The target is a glutaredoxin from Synechococcus phage BUCT-ZZ01. Its site is a mostly helical surface bordered by loops, mixing aromatic and aliphatic side chains with charged ones.

Target sequence: MLETLIAAKQLIEDEKNWCRVERAKDKKGRYVEPTNRSACQFCAVGAVQKVMSYDQIDVYTSQEVKFLDIISRNMYGQPVFIINDDLGHGYVLKIFDKAIEQLKEREVLC

The starting design is an 80-residue helical minibinder: MAELRRKLSRAATNSYYIIRDLLDKGGDHEALIEKIKAAIKKIADALASDDKKIMEAVLEAFENGDGPEILREKLEAMSQ

Backbone model:
Amino acid sequence: MLETLIAAKQLIEDEKNWCRVERAKDKKGRYVEPTNRSACQFCAVGAVQKVMSYDQIDVYTSQEVKFLDIISRNMYGQPVFIINDDLGHGYVLKIFDKAIEQLKEREVLC
Amino acid sequence: MAELRRKLSRAATNSYYIIRDLLDKGGDHEALIEKIKAAIKKIADALASDDKKIMEAVLEAFENGDGPEILREKLEAMSQ
């Protein structure tokens, strides 16, 4: 889980690689599946989907998205897809940062 | 058009969250999950159509709780 969230954050760290509404977009701004070779912009969920090569149902039932939703709800009262679309890129990166921080803390406390 | 796409994408995402919740609670929800998957497929097909009338009909049916069969009948009526 930790390495997946780090990779997904890195994928969308540059705002040019991030998008609203669709899980992924091509360079013309059109919807594509995150695993499609044409995908070059991703929302938070789409980034996890791309990194793990999940299908659409698997990403939403994944431990990664479940954990991001827990973090997002704790920080902002809404699931990560709402924060992505309504509040935007900077808030998504804060969610990823907090999630990564908590996973690193769990490793240290062992 | 952008707002309509946003509403449909949000409706689809919420439906995935309902499936996730059902799977986490356990029990036999297979028939309900299959109905929700069919509704998600209709939203996805509507988004792929890029046709505002089709997208509006699908959103309305989803918001009204219409099942896949009722939605299909509405779309066929629009095509005549």
């Amino acid at each position: 889980m930790l390495e997946t969230l780090i990779a997904a954050k890195q994928l969308i760290e540059d705002e040019k690689n991030w998008c609203r509404v669709e899980r992924a977009k091509d360079k013309k701004g059109r919807y594509v599946e995150p695993t499609n070779r044409s995908a070059c912009q991703f929302c938070a969920v789409g980034a996890v989907q791309k990194v793990m090569s999940y299908d659409q149902i698997d990403v939403y039932t994944s431990q990664e998205v479940k954990f991001l939703d827990i973090i997002s709800r704790n920080m902002y009262g809404q699931p990560v897809f709402i924060i992505n679309d309504d509040l935007g890129h900077g808030y998504v990166l804060k969610i990823f940062d907090k999630a990564i921080e908590q996973l690193k803390e769990r490793e240290v406390l062992c | 058009m952008a707002e309509l796409r946003r509403k449909l994408s949000r409706a689809a995402t919420n439906s995935y969250y309902i499936i996730r919740d059902l799977l986490d609670k356990g029990g036999d929800h297979e028939a309900l999950i299959e109905k929700i998957k069919a509704a998600i497929k209709k939203i996805a097909d509507a988004l792929a159509s890029d046709d505002k009338k089709i997208m509006e009909a699908v959103l309305e049916a989803f918001e009204n709780g219409d099942g896949p069969e009722i939605l299909r009948e509405k779309l066929e009526a629009m095509s005549q």

All structures and binding effects here are computed, not measured. Each step mutates the best design so far and is compared with it.

The first step makes S9A, R10H and R20E in the binder's first helix. S9 hydrogen-bonds to the target's E22, R10 lies against target F81 and I82 and pairs with D86, and R20 contacts target Y60, T61, K66 and D69. The variant is predicted to bind much more weakly, with no reliable placement, and is dropped. Losing two salt bridges and putting a glutamate near the target's D69 could explain this.

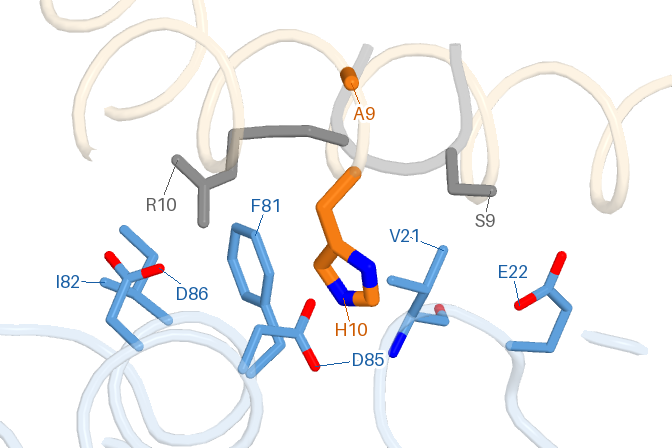
R10H and S9A beside target E22, F81, I82 and D86, with old side chains gray, new ones orange and target residues blue. Throughout, dashed lines are the polar contacts of just the one model drawn; only those that persist from model to model count as bonds in the text.

Next come R5N and R6K. R5 forms a salt bridge with the target's E22, while R6 touches target V21 and pairs with D86. This is a far poorer predicted binder, and its position is uncertain. Asparagine has no charge, and lysine may not reproduce arginine's spread of hydrogen bonds.

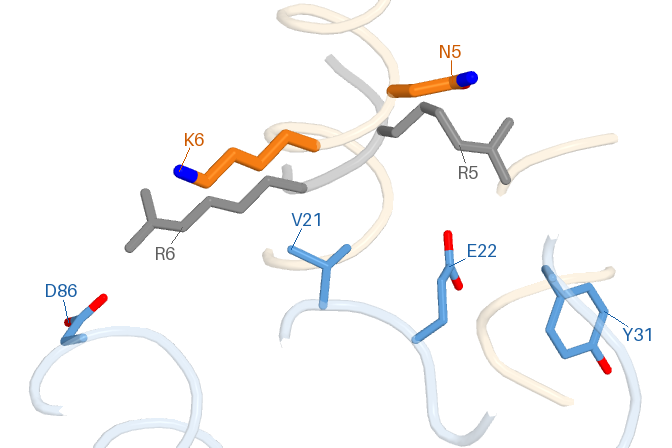
R6K and R5N near target V21, E22, Y31 and D86.

T13D, Y17R and V58L follow. T13 hydrogen-bonds to the target's Y60 and touches F81, Y17 sits among target Y60, P79 and F81 with a hydrogen bond to D69, and V58 makes no lasting contact. The result is predicted to bind far more weakly and has no dependable pose. Two charges probably fit badly where neutral side chains meet aromatic rings.

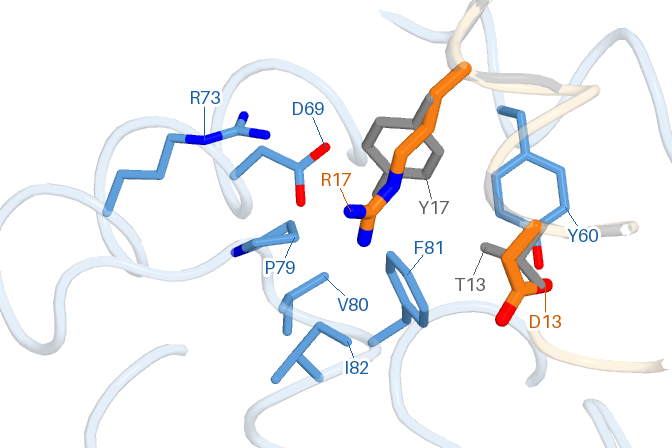
Y17R and T13D, overlaid on the earlier pose, near target Y60, D69, P79 and F81.

Another step combines R5Q, T13V and L23R, replacing the partners of the target's E22 and Y60 and a leucine that grazes its T61. Again the variant is a much poorer predicted binder, without a clear docking position. Valine resembles threonine in shape but lacks its hydroxyl, so that loss may add to the missing salt bridge.

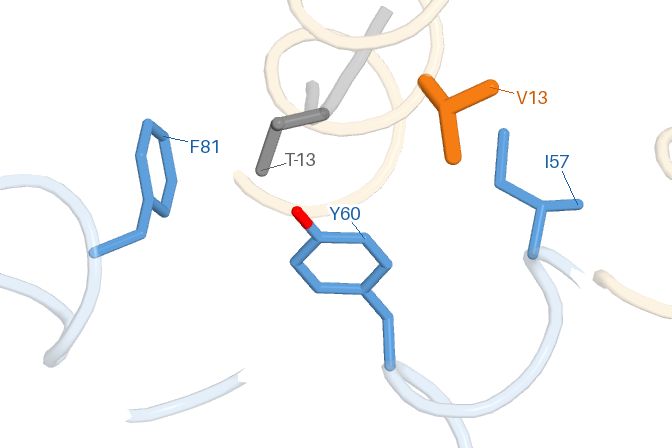
T13V beside target I57, Y60 and F81.

Still on the starting design, S9F and L75Q replace the serine bonded to the target's E22 and a third-helix leucine with no stable target contact. This design is predicted to bind much more tightly, and both mutations are kept. F9 rests against target V21, E22 and Y31, while Q75 stays out of the interface. The ring likely buries loop surface that serine leaves uncovered, though the two mutations are not tested separately.

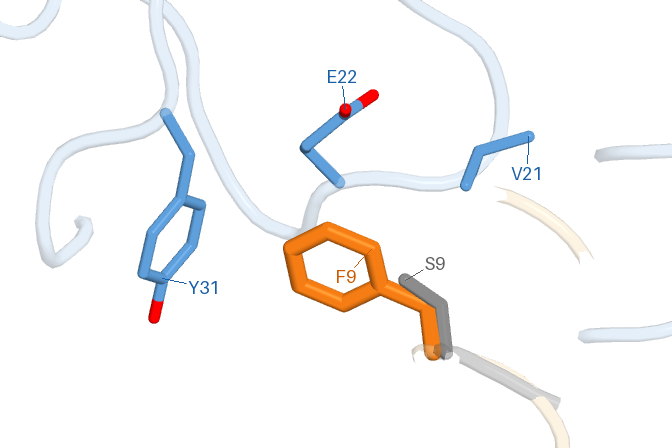
S9F beside target V21, E22 and Y31.

A12E, T13K and A44E come next. Neither alanine holds a target contact, and T13 is the threonine beside target Y60 and F81. The variant is a better predicted binder and becomes the best design so far, with all three carried forward. E12 hydrogen-bonds to the target's Q56, which E44 only brushes. K13 lies along target F81, hydrogen-bonds to the V21 backbone and forms a salt bridge with D85. Lysine plausibly suits this spot because its carbon chain covers the ring while its charge reaches the acid, but the gain belongs to the group.

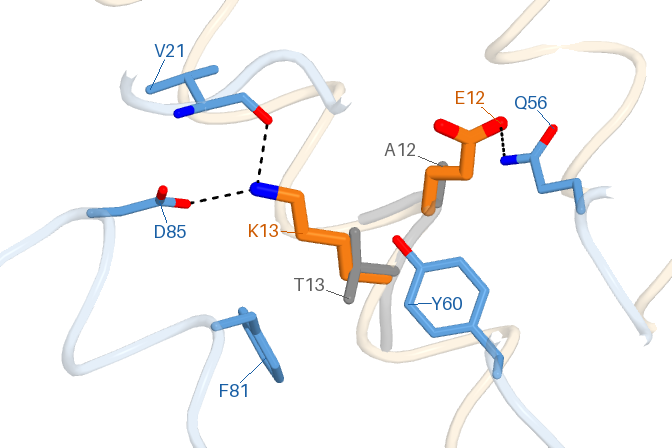
T13K and A12E near target V21, Q56, Y60, F81 and D85.

The next mutations are N14H, Y16N and Y17N. N14 skims the target's F81, Y16 covers target Q56, I57 and Y60, and Y17 fills the space by its P79 and F81. Predicted to bind far more weakly, the variant finds no convincing pose and is discarded. Two small amides probably cannot replace the surface buried by two tyrosines.

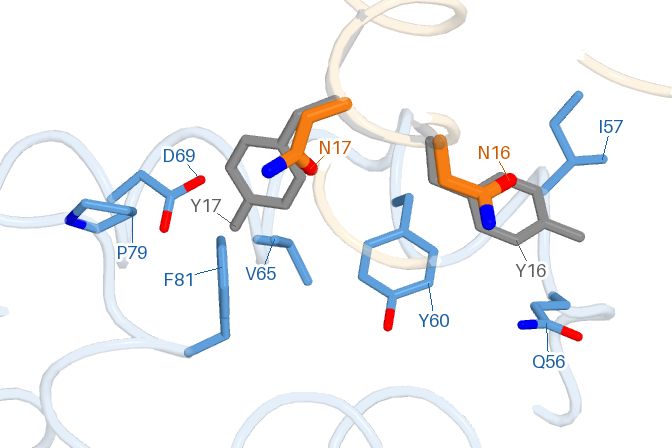
Y17N and Y16N, superimposed on the earlier pose, near target Q56, I57, Y60, D69 and F81.

F9W, R10P and N14Q alter the ring on the target's V21 and Y31, the arginine paired with its D86, and the asparagine near its F81. This is a far poorer predicted binder, with no trustworthy placement. Proline removes the salt bridge and tends to disrupt helices, so the result says little about tryptophan at position 9.

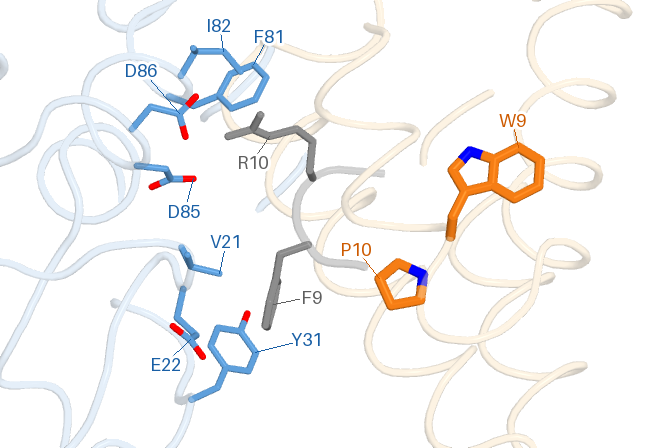
R10P and F9W, overlaid on the earlier pose, near target V21, Y31, F81 and D86.

R10Y and R20Q replace the arginines paired with the target's D86 and D69. The design is predicted to bind much more weakly and is not kept. Y10 still covers target F81 and I82 and hydrogen-bonds to D85, while Q20 touches target K66 and bonds to the Y60 backbone. Both salt bridges disappear, however, as does the one from binder R6 to target D86. Neutral hydrogen bonds seem an inadequate substitute here.

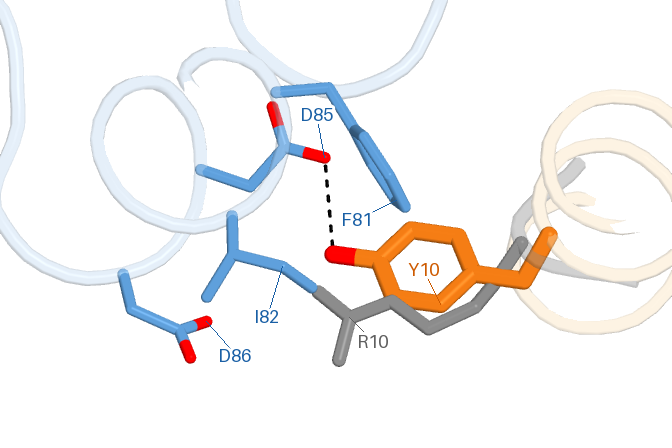
R10Y beside target F81, I82, D85 and D86.

Then come R5Y, K13V and N14H. R5 now only brushes the target's V21 and E22, K13 links its V21, F81 and D85, and N14 sits at the edge of its F81. The variant is a much poorer predicted binder and cannot be placed reliably. Losing the lysine is the likeliest cause, since valine has neither its reach nor its charge.

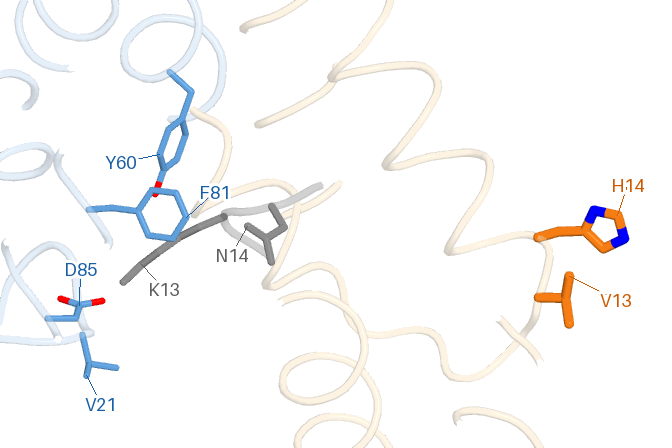
K13V and N14H, laid onto the earlier pose, near target V21, Y60, F81 and D85.

N14Y, Y16F and Y17R change that same asparagine and the two tyrosines flanking the target's Y60. The combination is predicted to bind far more weakly, with an unresolved pose. Y16F keeps its ring, so suspicion falls more on Y17R or the added bulk at position 14.

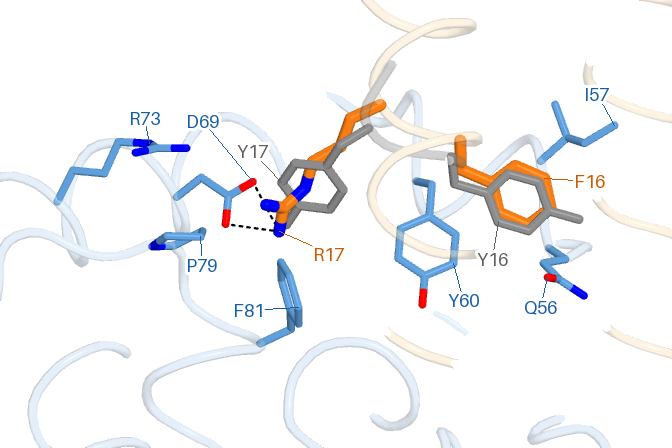
Y17R and Y16F near target Q56, Y60, D69, R73 and F81.

Y17L and E44Q replace the tyrosine bonded to the target's D69 and the glutamate grazing its Q56. This is a poorer predicted binder, so neither is kept. L17 still touches target P79 and F81 but loses Y60 and D69. Q44 gains a hydrogen bond to target Q56 as binder E12 loses its own. Leucine appears to do only part of tyrosine's job.

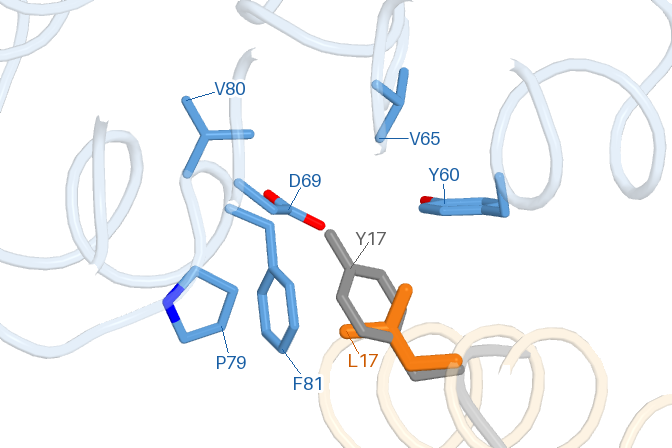
Y17L near target Y60, D69, P79 and F81.

With D24F and E44K, the residues replaced are an aspartate paired with the target's K66 and, again, the glutamate near its Q56. The variant is predicted to bind much more weakly. F24 leans on target K66 without a salt bridge, and K44 hydrogen-bonds to target Q56 but approaches the positive R23. Lost attraction and added repulsion may both contribute.

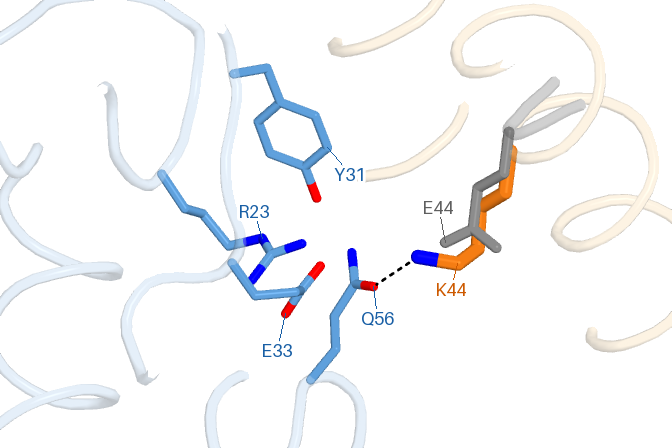
E44K near target R23, Y31, E33 and Q56.

R6N and R20M act at opposite ends of the interface. R6 touches target V21, bonds to the D85 backbone and pairs with D86, while R20 lies over target T61 and K66 and pairs with D69. The result is a far poorer predicted binder with no settled pose. Neither replacement is charged, which probably loosens both ends.

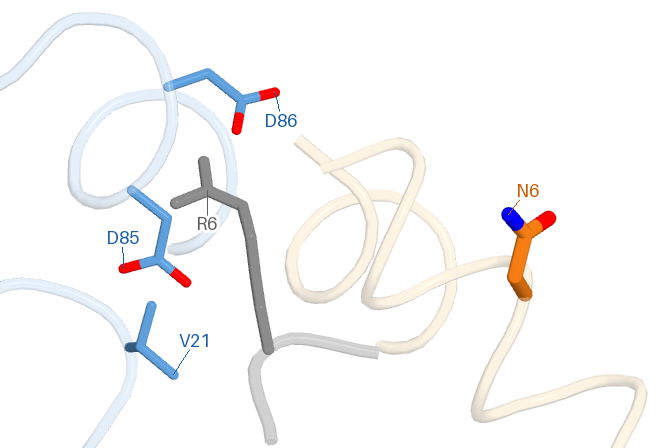
R6N, superimposed on the earlier pose, near target V21, D85 and D86.

R10W and E12F replace the partners of the target's D86 and Q56. This design is predicted to bind far more weakly. W10 spreads over target F81, I82, D85 and D86 and hydrogen-bonds to D85, whereas F12 only skims target R23, Q56 and Y60. The extra bulk apparently fails to repay the lost salt bridge and the lost bond to target Q56.

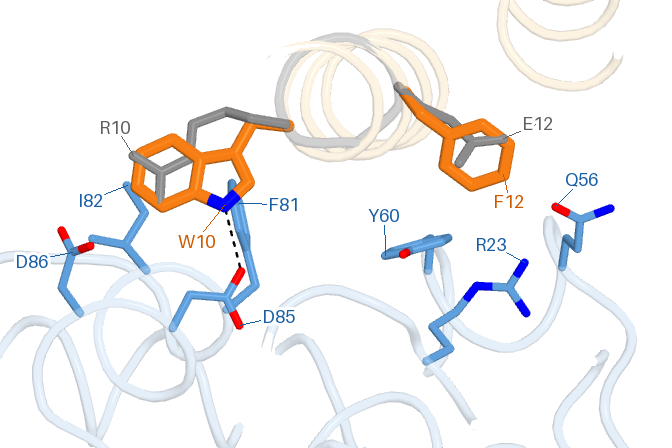
R10W and E12F near target Q56, Y60, F81, D85 and D86.

R10F and Y17I change the two residues that share the target's F81 and bond to its D86 and D69, respectively. The variant is a much poorer predicted binder and is dropped. F10 retains target F81 and I82, and I17 retains target P79 and F81, but both polar links and the contact with target Y60 are gone. Greasy contact alone seems insufficient.

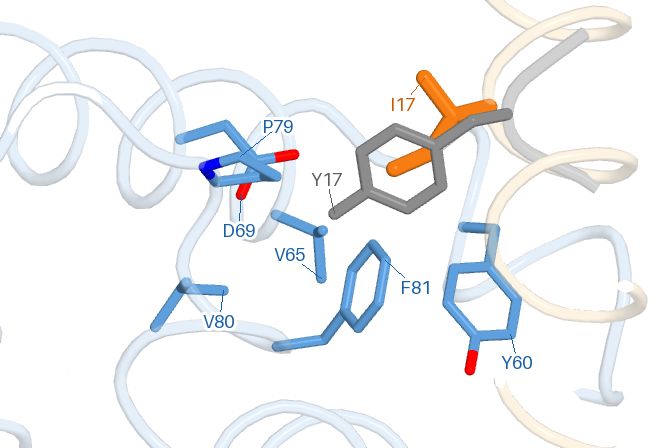
Y17I near target Y60, D69, P79 and F81.

The best design overall carries S9F, A12E, T13K, A44E and L75Q. It has a confidently modelled interface and is predicted to bind much more tightly than the start.

Final sequence: MAELRRKLFRAEKNSYYIIRDLLDKGGDHEALIEKIKAAIKKIEDALASDDKKIMEAVLEAFENGDGPEILREKQEAMSQ

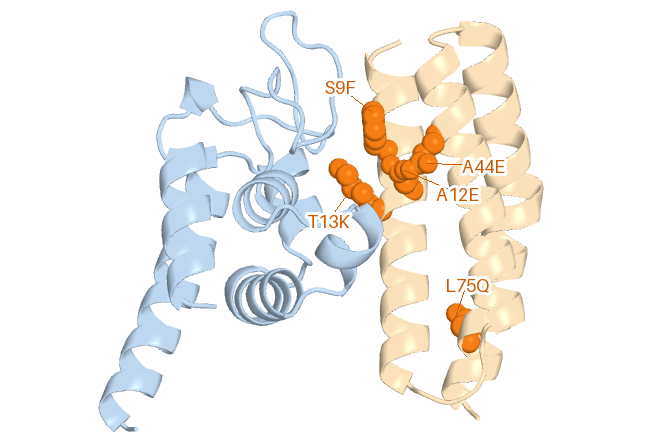
The final complex, with the target pale blue, the binder pale orange and mutated side chains as orange spheres.

For this target, the predictions favor a helix that combines packing with matched charges, although every inference rests on grouped mutations. On the binder, they favor phenylalanine at 9 against the target's V21 and Y31, tyrosine at 16 over its I57 and Y60, and tyrosine at 17 to cover its P79 and F81 while bonding to D69. Long positive side chains should meet the target's acids: binder R6 and R10 for D86, K13 for D85, and R20 for D69. At the edges, binder E12 suits target Q56 and binder D24 suits target K66. The predictions argue against trading these charges for neutral or aromatic groups, shrinking the tyrosines, putting proline in the binding helix, or placing a positive residue near the target's R23.